# Design review: a minibinder against a DUF3703 domain-containing protein

The starting design is a 90-residue minibinder that rests its third and fourth helices against a DUF3703 domain-containing protein from Pseudobdellovibrionaceae.

Target sequence, possibly one domain of the protein: MNLMRTQFADRAVIRAKSEIESGNHELAWKYLEEAHIFSQPDAGMHLYVHWEMLRLAKQQGNKSELFGQILRLLLAVPSSVFRMYPAGNNGRSNVGLFSPMPLSKRHEKKLNELEKLEKQRIESGGTLQKYQRQHPLTRR

Starting design: MSPEEIDELAERLLELIERDDREGVDRLYEEAAEAGMTLEEFREFLGRLEMAAQRRGQELGSPELLIRVARYAAAGMAFMVDYHARRRRR

Folding the sequences together gives this model.
């Protein structure tokens, strides 16, 4: 599991929640979609992203999205654990739950960057890096 | 396995799930594995099941079908991963 990738996903959720508070639901969905793409290998983060999508769908009264997010929430942990999630999927109910989606050039570059940072983090062997793993930055 | 065979199995599975036929679901998963379904084909199969279940669940207006689909799909993931892992060791 790539810790740098999980932290990126959590930061995207934080940005989404800020946009929700500001009433910018379209942008909030874009951040949640981004969070979903990066969260899928991490069962806990994947579940959390779908929980937040469910909450936003409920807040908007979007019954189609809400109903789709129930199924996705129930399958988030198994799909991550068994590596059944489709590459690049944005998590929205208007996209098949198991349909792969192409990564944008920006997201492809970001994924490569996060892989590099994870390698650097592991190779530094870090006393300071170990402390950061124990206290996830994205919780606050 | 052909796309048509995958579609047929997914339709059969949804019918079994609607009846909560646990033994029938188990037999279908065994049949698919013995017929050579790969993990990639199983993922496609789950996608077709999801699409059908989403439409049916919305028509019923009840999450009960979706919960049941999720339970059986998770069981299928566990079964298929284990099946292919055993064959790789042999």
């Amino acid at each position: 599991m790539n810790l740098m990738r999980t932290q990126f996903a959590d930061r995207a959720v934080i940005r989404a929640k800020s946009e929700i508070e500001s009433g910018n639901h379209e942008l909030a969905w874009k951040y949640l979609e981004e969070a979903h793409i990066f969260s899928q290998p991490d069962a806990g983060m994947h579940l959390y992203v779908h929980w937040e999508m469910l909450r936003l769908a409920k807040q908007q009264g979007n019954k189609s999205e809400l109903f789709g997010q129930i199924l996705r929430l129930l399958l988030a942990v198994p799909s991550s654990v068994f590596r059944m999630y489709p590459a690049g999927n944005n998590g929205r109910s208007n996209v098949g739950l198991f349909s792969p989606m192409p990564l944008s050039k920006r997201h492809e570059k970001k994924l490569n960057e996060l892989e590099k940072l994870e390698k650097q983090r592991i190779e530094s062997g870090g006393t300071l890096q170990k402390y950061q793993r124990q206290h996830p930055l994205t919780r606050r | 396995m052909s796309p048509e065979e995958i579609d047929e199995l997914a339709e059969r599975l949804l019918e079994l799930i609607e009846r909560d036929d646990r033994e029938g679901v188990d037999r279908l998963y065994e049949e698919a594995a013995e017929a050579g379904m790969t993990l990639e084909e199983f993922r496609e199969f789950l996608g077709r099941l999801e699409m059908a279940a989403q439409r049916r669940g919305q028509e019923l207006g009840s999450p009960e079908l979706l919960i049941r689909v999720a339970r059986y799909a998770a069981a299928g993931m566990a079964f298929m991963v284990d099946y292919h892992a055993r064959r790789r060791r042999r």

Binder helix 4 follows a hydrophobic, helical stretch of the target. Its Leu66, Ile67 and Ala70 cover target Phe67, Leu71, Leu74 and Leu75, while its Ala74, Met77, Ala78 and Val81 gather around target Pro78 and Phe82. Helix 3 mainly faces loops, with binder Phe42, Arg43 and Leu46 meeting target Met84 and Phe98. Binder Glu50 forms a salt bridge with target Arg72 and a hydrogen bond to the backbone of target Leu97.

All structures and effects here are computed predictions, and real binding may differ. Each variant mutates the template, meaning the best binder design so far.

## 1. Met51Asp, Gln58Tyr and Val81His

Together, Met51Asp, Gln58Tyr and Val81His are predicted to diminish binding. Binder position 51 has no steady contact before or after, Tyr58 loses glutamine's faint touch on target Ser64 and Phe67, and His81 meets target Phe82 as valine does. Binder Leu66 also leaves target Phe67, but no single mutation can be blamed.

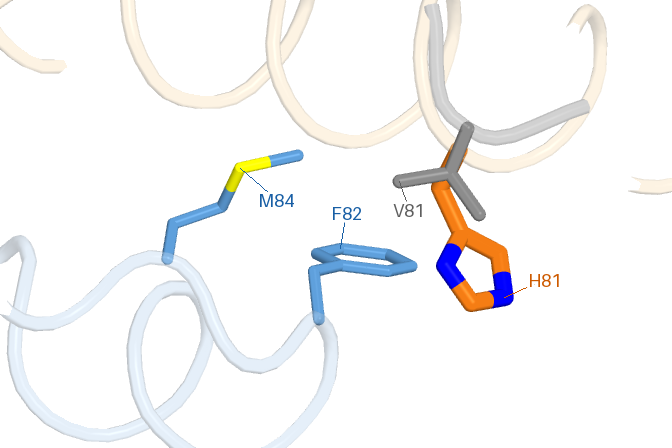
Val81His beside target Phe82 and Met84, with the old side chain gray, the new one orange and target residues blue. The close-ups each come from a single predicted structure, whose polar contacts are dashed; the text goes by what most predictions agree on, which may be fewer bonds.

## 2. Gln58Tyr

Gln58Tyr alone gives a poorer predicted binder. The ring on helix 3 finds no steady partner, and binder Ile67 loses target Leu74. In this setting, the added bulk seems to disturb the fit without supplying anything in return.

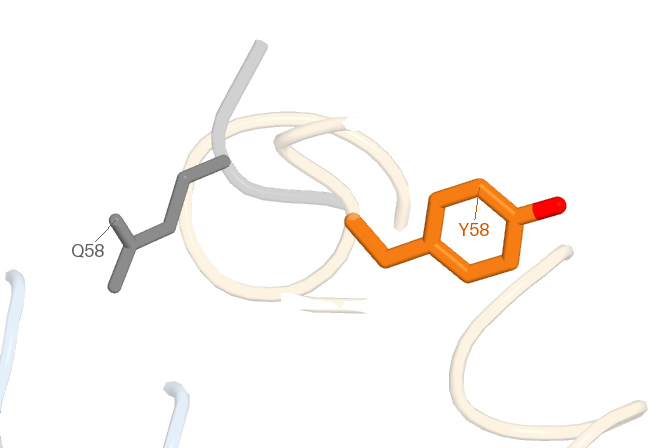
Gln58Tyr, with the old binder laid onto the new pose and no target residue near enough to draw.

## 3. Leu46Phe, Pro63Asp and Ala70Glu

With Leu46Phe, Pro63Asp and Ala70Glu, the modelled interaction gets much weaker, and the binder cannot be placed reliably. In the template, Leu46 meets target Phe98, Pro63 grazes target Phe67, and Ala70 sits against target Leu74 and Leu75. Placing carboxylates beside these nonpolar groups is plausibly costly, though the larger ring at 46 could also contribute.

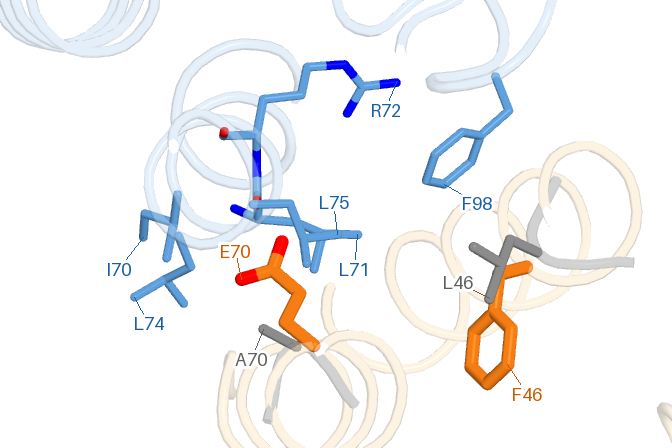
Ala70Glu and Leu46Phe laid onto the template's pose, near target Ile70, Leu71, Arg72, Leu74, Leu75 and Phe98.

## 4. Glu50Thr, Gln58Tyr and Val81His

Combining Glu50Thr, Gln58Tyr and Val81His is expected to enhance affinity greatly, and this variant becomes the template. Thr50 gives up glutamate's salt bridge and backbone hydrogen bond, keeps target Leu97 and adds target Leu71. Tyr58 now lies against target Lys63, Ser64 and Phe67, while His81 retains target Phe82.

Elsewhere, binder Met51 reaches target Gly96, and binder Gln54 meets target Gly68 and hydrogen-bonds to Arg72. The shorter residue at 50 may let helix 3 settle closer, although its effect is not isolated.

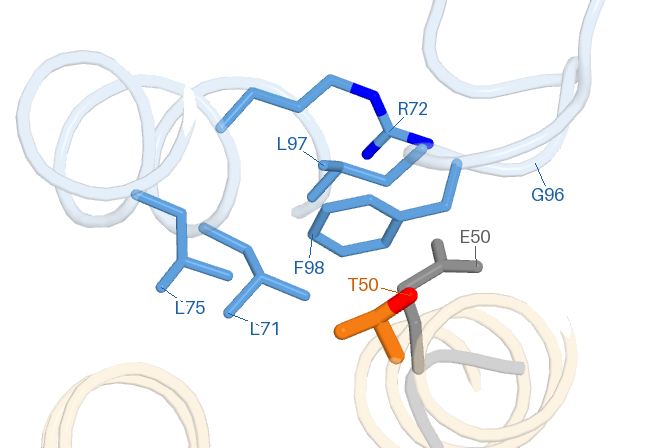
Glu50Thr among target Leu71, Arg72, Leu75, Gly96, Leu97 and Phe98.

## 5. Ala70Lys

Ala70Lys is predicted to diminish binding sharply. Alanine fits against target Leu74 and Leu75, whereas lysine leaves no dependable model of the complex. As glutamate's presence in variant 3 also suggests, this hydrophobic spot probably cannot accommodate a long, charged side chain.

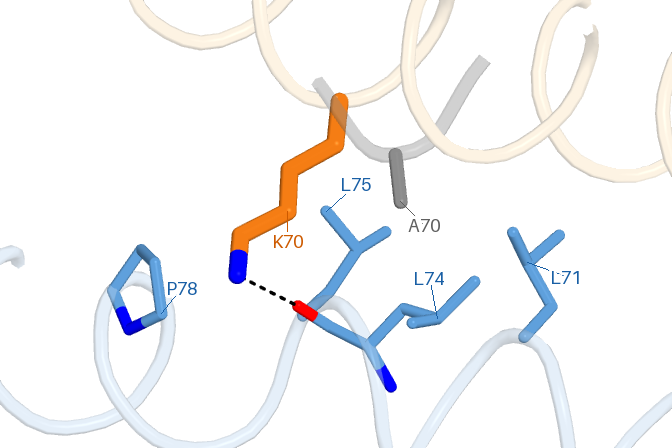
Ala70Lys with target Leu71, Leu74, Leu75 and Pro78.

## 6. Thr50Ile

Thr50Ile makes a much poorer predicted binder. Isoleucine keeps target Leu71 and Leu97 and adds Leu75, so the contacts do not explain the loss. Threonine's smaller size or its hydroxyl may better suit a site next to target Arg72.

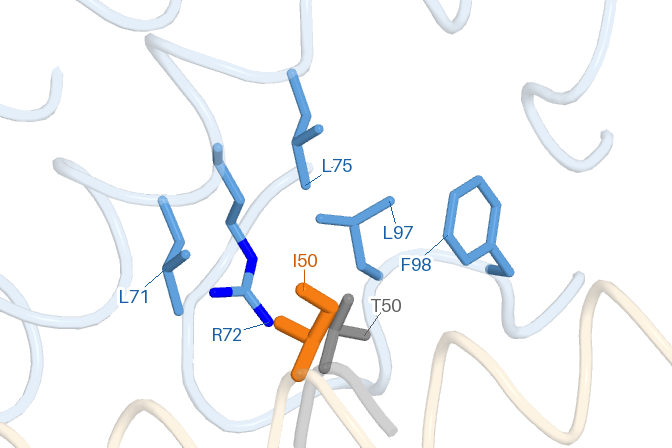
Thr50Ile near target Leu71, Arg72, Leu75, Leu97 and Phe98.

## 7. Tyr58Gln

The reversion Tyr58Gln leaves predicted binding about the same, and the template keeps tyrosine. Glutamine holds target Ser64 and Phe67 but not Lys63, and binder Pro63 loses target Phe67. The gain in variant 4 therefore seems to depend on Glu50Thr, Val81His or both.

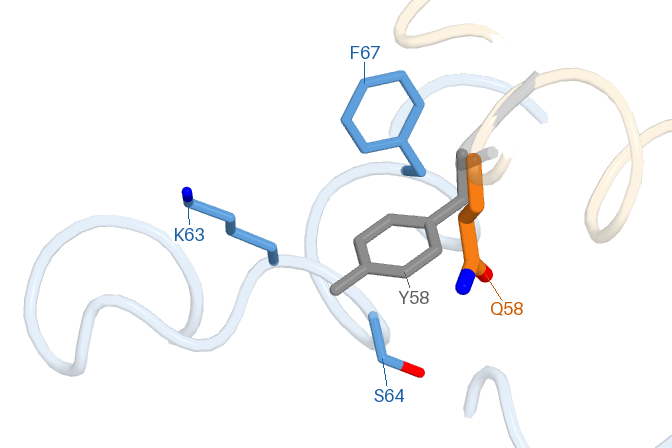
Tyr58Gln facing target Lys63, Ser64 and Phe67.

## 8. Val69Met

Val69Met is expected to reduce affinity greatly. The helix 4 valine only brushes target Leu71, and methionine makes no lasting contact. Binder Arg43, Thr50 and Tyr58 lose target Phe98, Leu97 and Ser64, respectively, which suggests that the longer side chain displaces neighbouring helix 3.

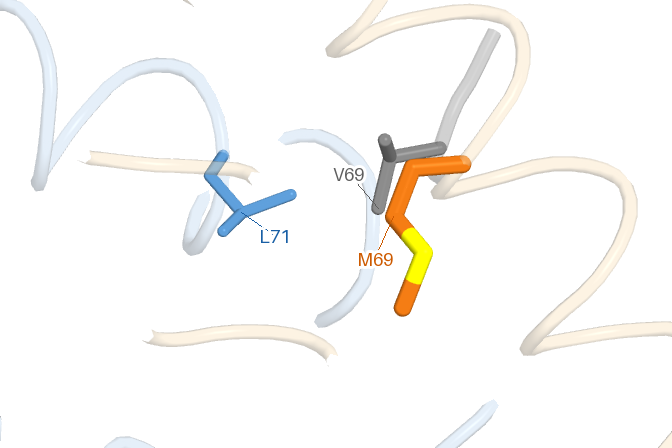
Val69Met next to target Leu71.

## 9. Met77Tyr

The modelled interaction of the Met77Tyr variant is much weaker. Like methionine, tyrosine reaches from helix 4 to target Pro78, Phe82, Met84 and Phe98, but binder Ala78 parts from target Phe82. A rigid ring may fit this hydrophobic cluster less snugly than a flexible chain.

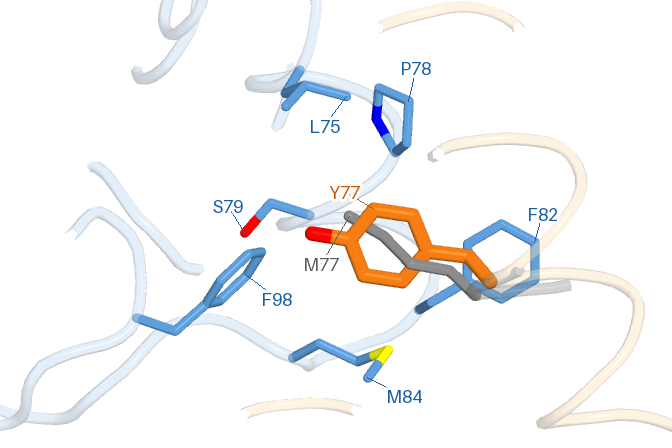
Met77Tyr amid target Leu75, Pro78, Ser79, Phe82, Met84 and Phe98.

## 10. Met77Phe

Met77Phe is also predicted to diminish binding greatly. Phenylalanine keeps the same partners, and binder Ala78 again loses target Phe82. Removing the hydroxyl brings no rescue, so the ring's shape is the likelier problem.

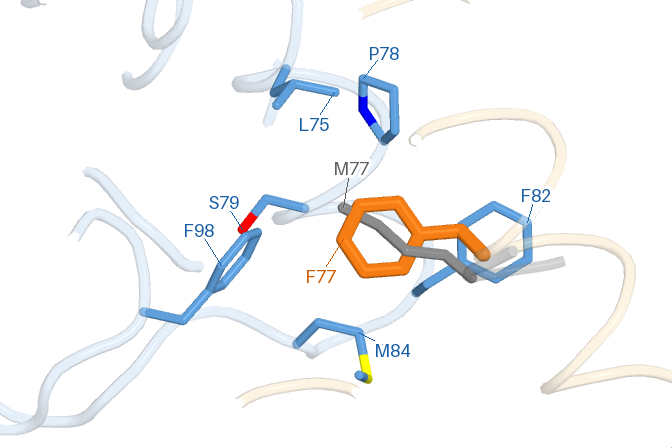
Met77Phe amid target Leu75, Pro78, Ser79, Phe82, Met84 and Phe98.

## 11. Ala74His

Ala74His leaves expected affinity essentially unchanged and is not retained. Both side chains meet target Pro78, so this helix 4 position appears to have room for a ring without profiting from it.

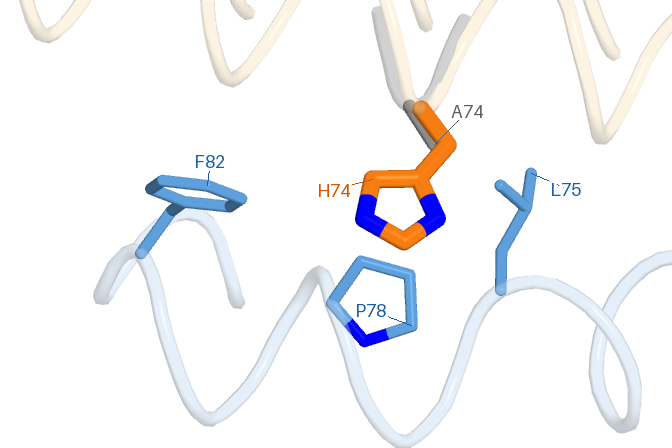
Ala74His beside target Leu75, Pro78 and Phe82.

## 12. Ala74Glu

With Ala74Glu, the modelled interaction holds about steady, and alanine stays in the template. Contact with target Pro78 persists. The carboxylate can probably point toward solvent, an escape that binder position 70 seems to lack.

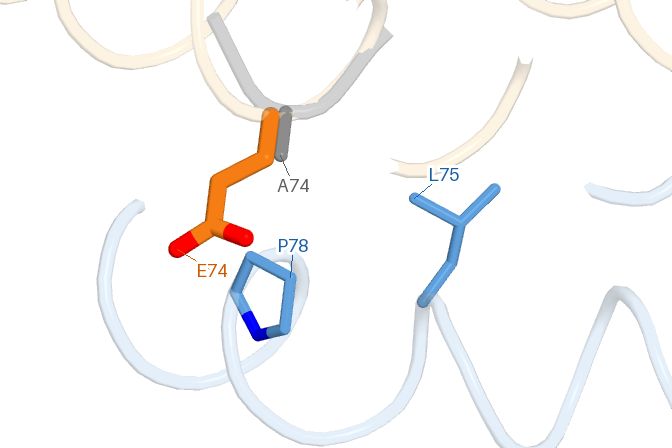
Ala74Glu beside target Leu75 and Pro78.

## 13. Met77Val

Met77Val yields a far poorer predicted binder. Valine keeps target Phe82 and Met84 but falls short of Pro78 and Phe98. Although binder Val69 gains target Leu71, binder Ala74 and Ala78 lose their partners, and binder Arg43 loses its hydrogen bond to the target Met84 backbone. Taken with the aromatic variants, this suggests a need for both reach and flexibility.

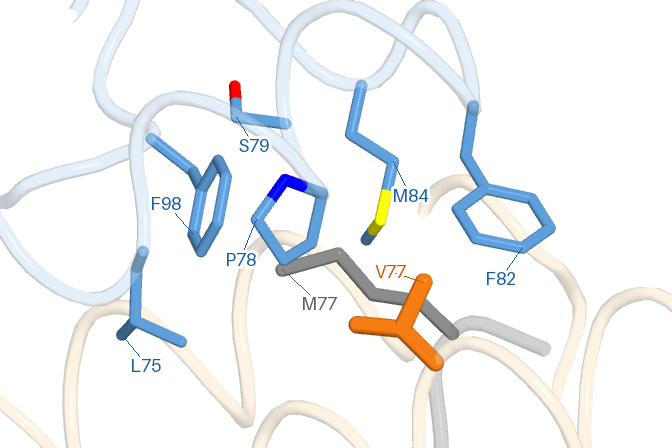
Met77Val with target Leu75, Pro78, Ser79, Phe82, Met84 and Phe98.

## 14. Leu46Lys, Gly57Asn and Ala74Tyr

Leu46Lys, Gly57Asn and Ala74Tyr together are expected to reduce affinity severely, and the binder's placement becomes uncertain. In the template, Leu46 meets target Phe98, Gly57 skims target Phe67, and Ala74 meets target Pro78. Replacing the nonpolar Leu46 with a charge is a plausible cause, but the other mutations cannot be excluded.

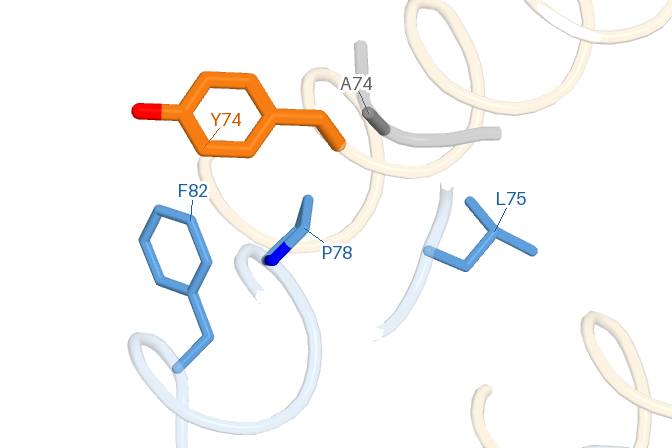
Ala74Tyr near target Leu75, Pro78 and Phe82.

## 15. Pro63Ile

Pro63Ile is predicted to boost binding and joins the template. At the start of helix 4, proline contacts only target Phe67, while isoleucine also reaches target Ile70. Wider coverage of this hydrophobic surface apparently outweighs binder Thr50 losing target Leu71.

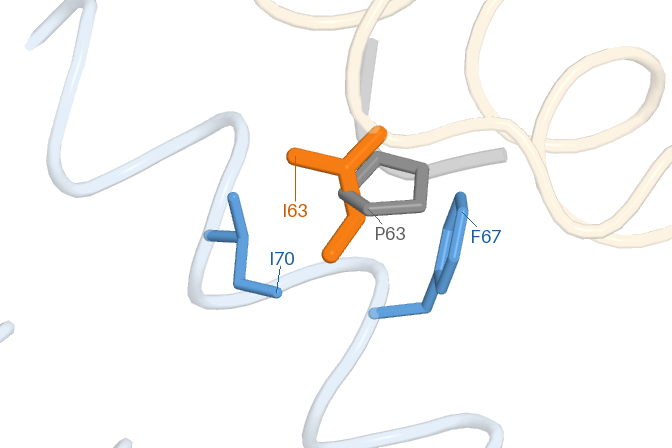
Pro63Ile alongside target Phe67 and Ile70.

## 16. Met51Asp

With Met51Asp, the modelled interaction gets stronger, and the mutation is carried forward. Methionine rests on target Gly96, whereas aspartate only grazes target Gly96 and Leu97. Binder Thr50 gains target Phe98, and binder Ile63 loses target Phe67.

These shifts do not clearly explain the gain, though attraction to nearby target Arg72 is possible. The same mutation appears in the weaker predicted variant 1, so a combination can mislead about its members.

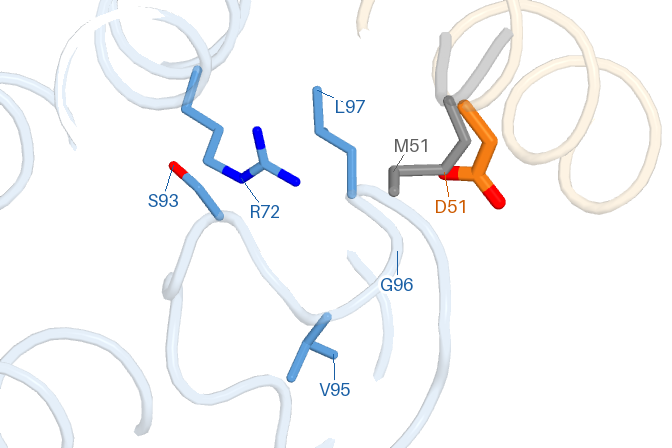
Met51Asp near target Arg72, Ser93, Val95, Gly96 and Leu97.

## 17. Leu46Phe, Gly47Tyr and Ala74His

The variant with Leu46Phe, Gly47Tyr and Ala74His is a much poorer predicted binder. Phe46 keeps target Phe98 and adds Met84. Tyr47 engages target Gly96, Phe98 and Ser99, where glycine scarcely reaches Phe98, and His74 keeps target Pro78. However, binder Leu66 and Met77 lose target Leu71 and Ser79, respectively. Since Ala74His alone is neutral on an earlier template, the bulk at 46 and 47 may be levering helix 4 away.

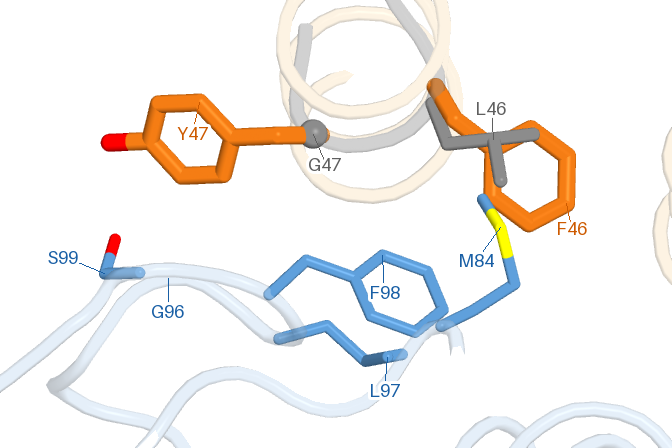
Gly47Tyr and Leu46Phe with target Met84, Gly96, Leu97, Phe98 and Ser99.

## The resulting design

Variant 16 is the best overall and a far better predicted binder than the start, with a confidently modelled interface. It carries Glu50Thr, Met51Asp, Gln58Tyr, Pro63Ile and Val81His.

Final sequence: MSPEEIDELAERLLELIERDDREGVDRLYEEAAEAGMTLEEFREFLGRLTDAAQRRGYELGSIELLIRVARYAAAGMAFMHDYHARRRRR

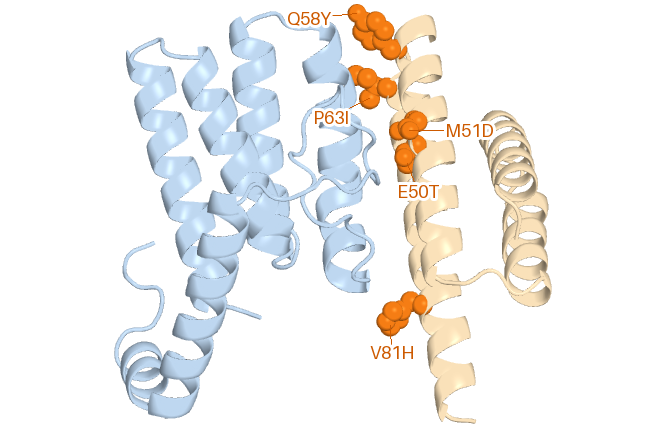
The final complex, with the target pale blue, the binder pale orange and side chains that differ from the start as orange spheres.

## What this target wants from a binder

On binder helix 4, the predictions favor closely fitted nonpolar side chains: isoleucine at 63 for target Ile70, a small alanine at 70 for target Leu74 and Leu75, and flexible methionine at 77 for the cluster around target Phe82 and Met84. Binder Leu66, Ala78 and His81 complete this face, and position 74 tolerates histidine or glutamate.

On helix 3, they favor small, polar threonine at 50 and aspartate at 51, with either tyrosine or glutamine at 58 once Thr50 and His81 are present. Binder Gln54 supplies a hydrogen bond to target Arg72, while binder Phe42, Arg43 and Leu46 hold the target's Met84 and Phe98.

The predictions argue against charge at binder position 70, rings or valine at 77, isoleucine at 50 and methionine at 69. Bulk or charge around 46 and 47 also looks risky, though that evidence comes only from combined mutations.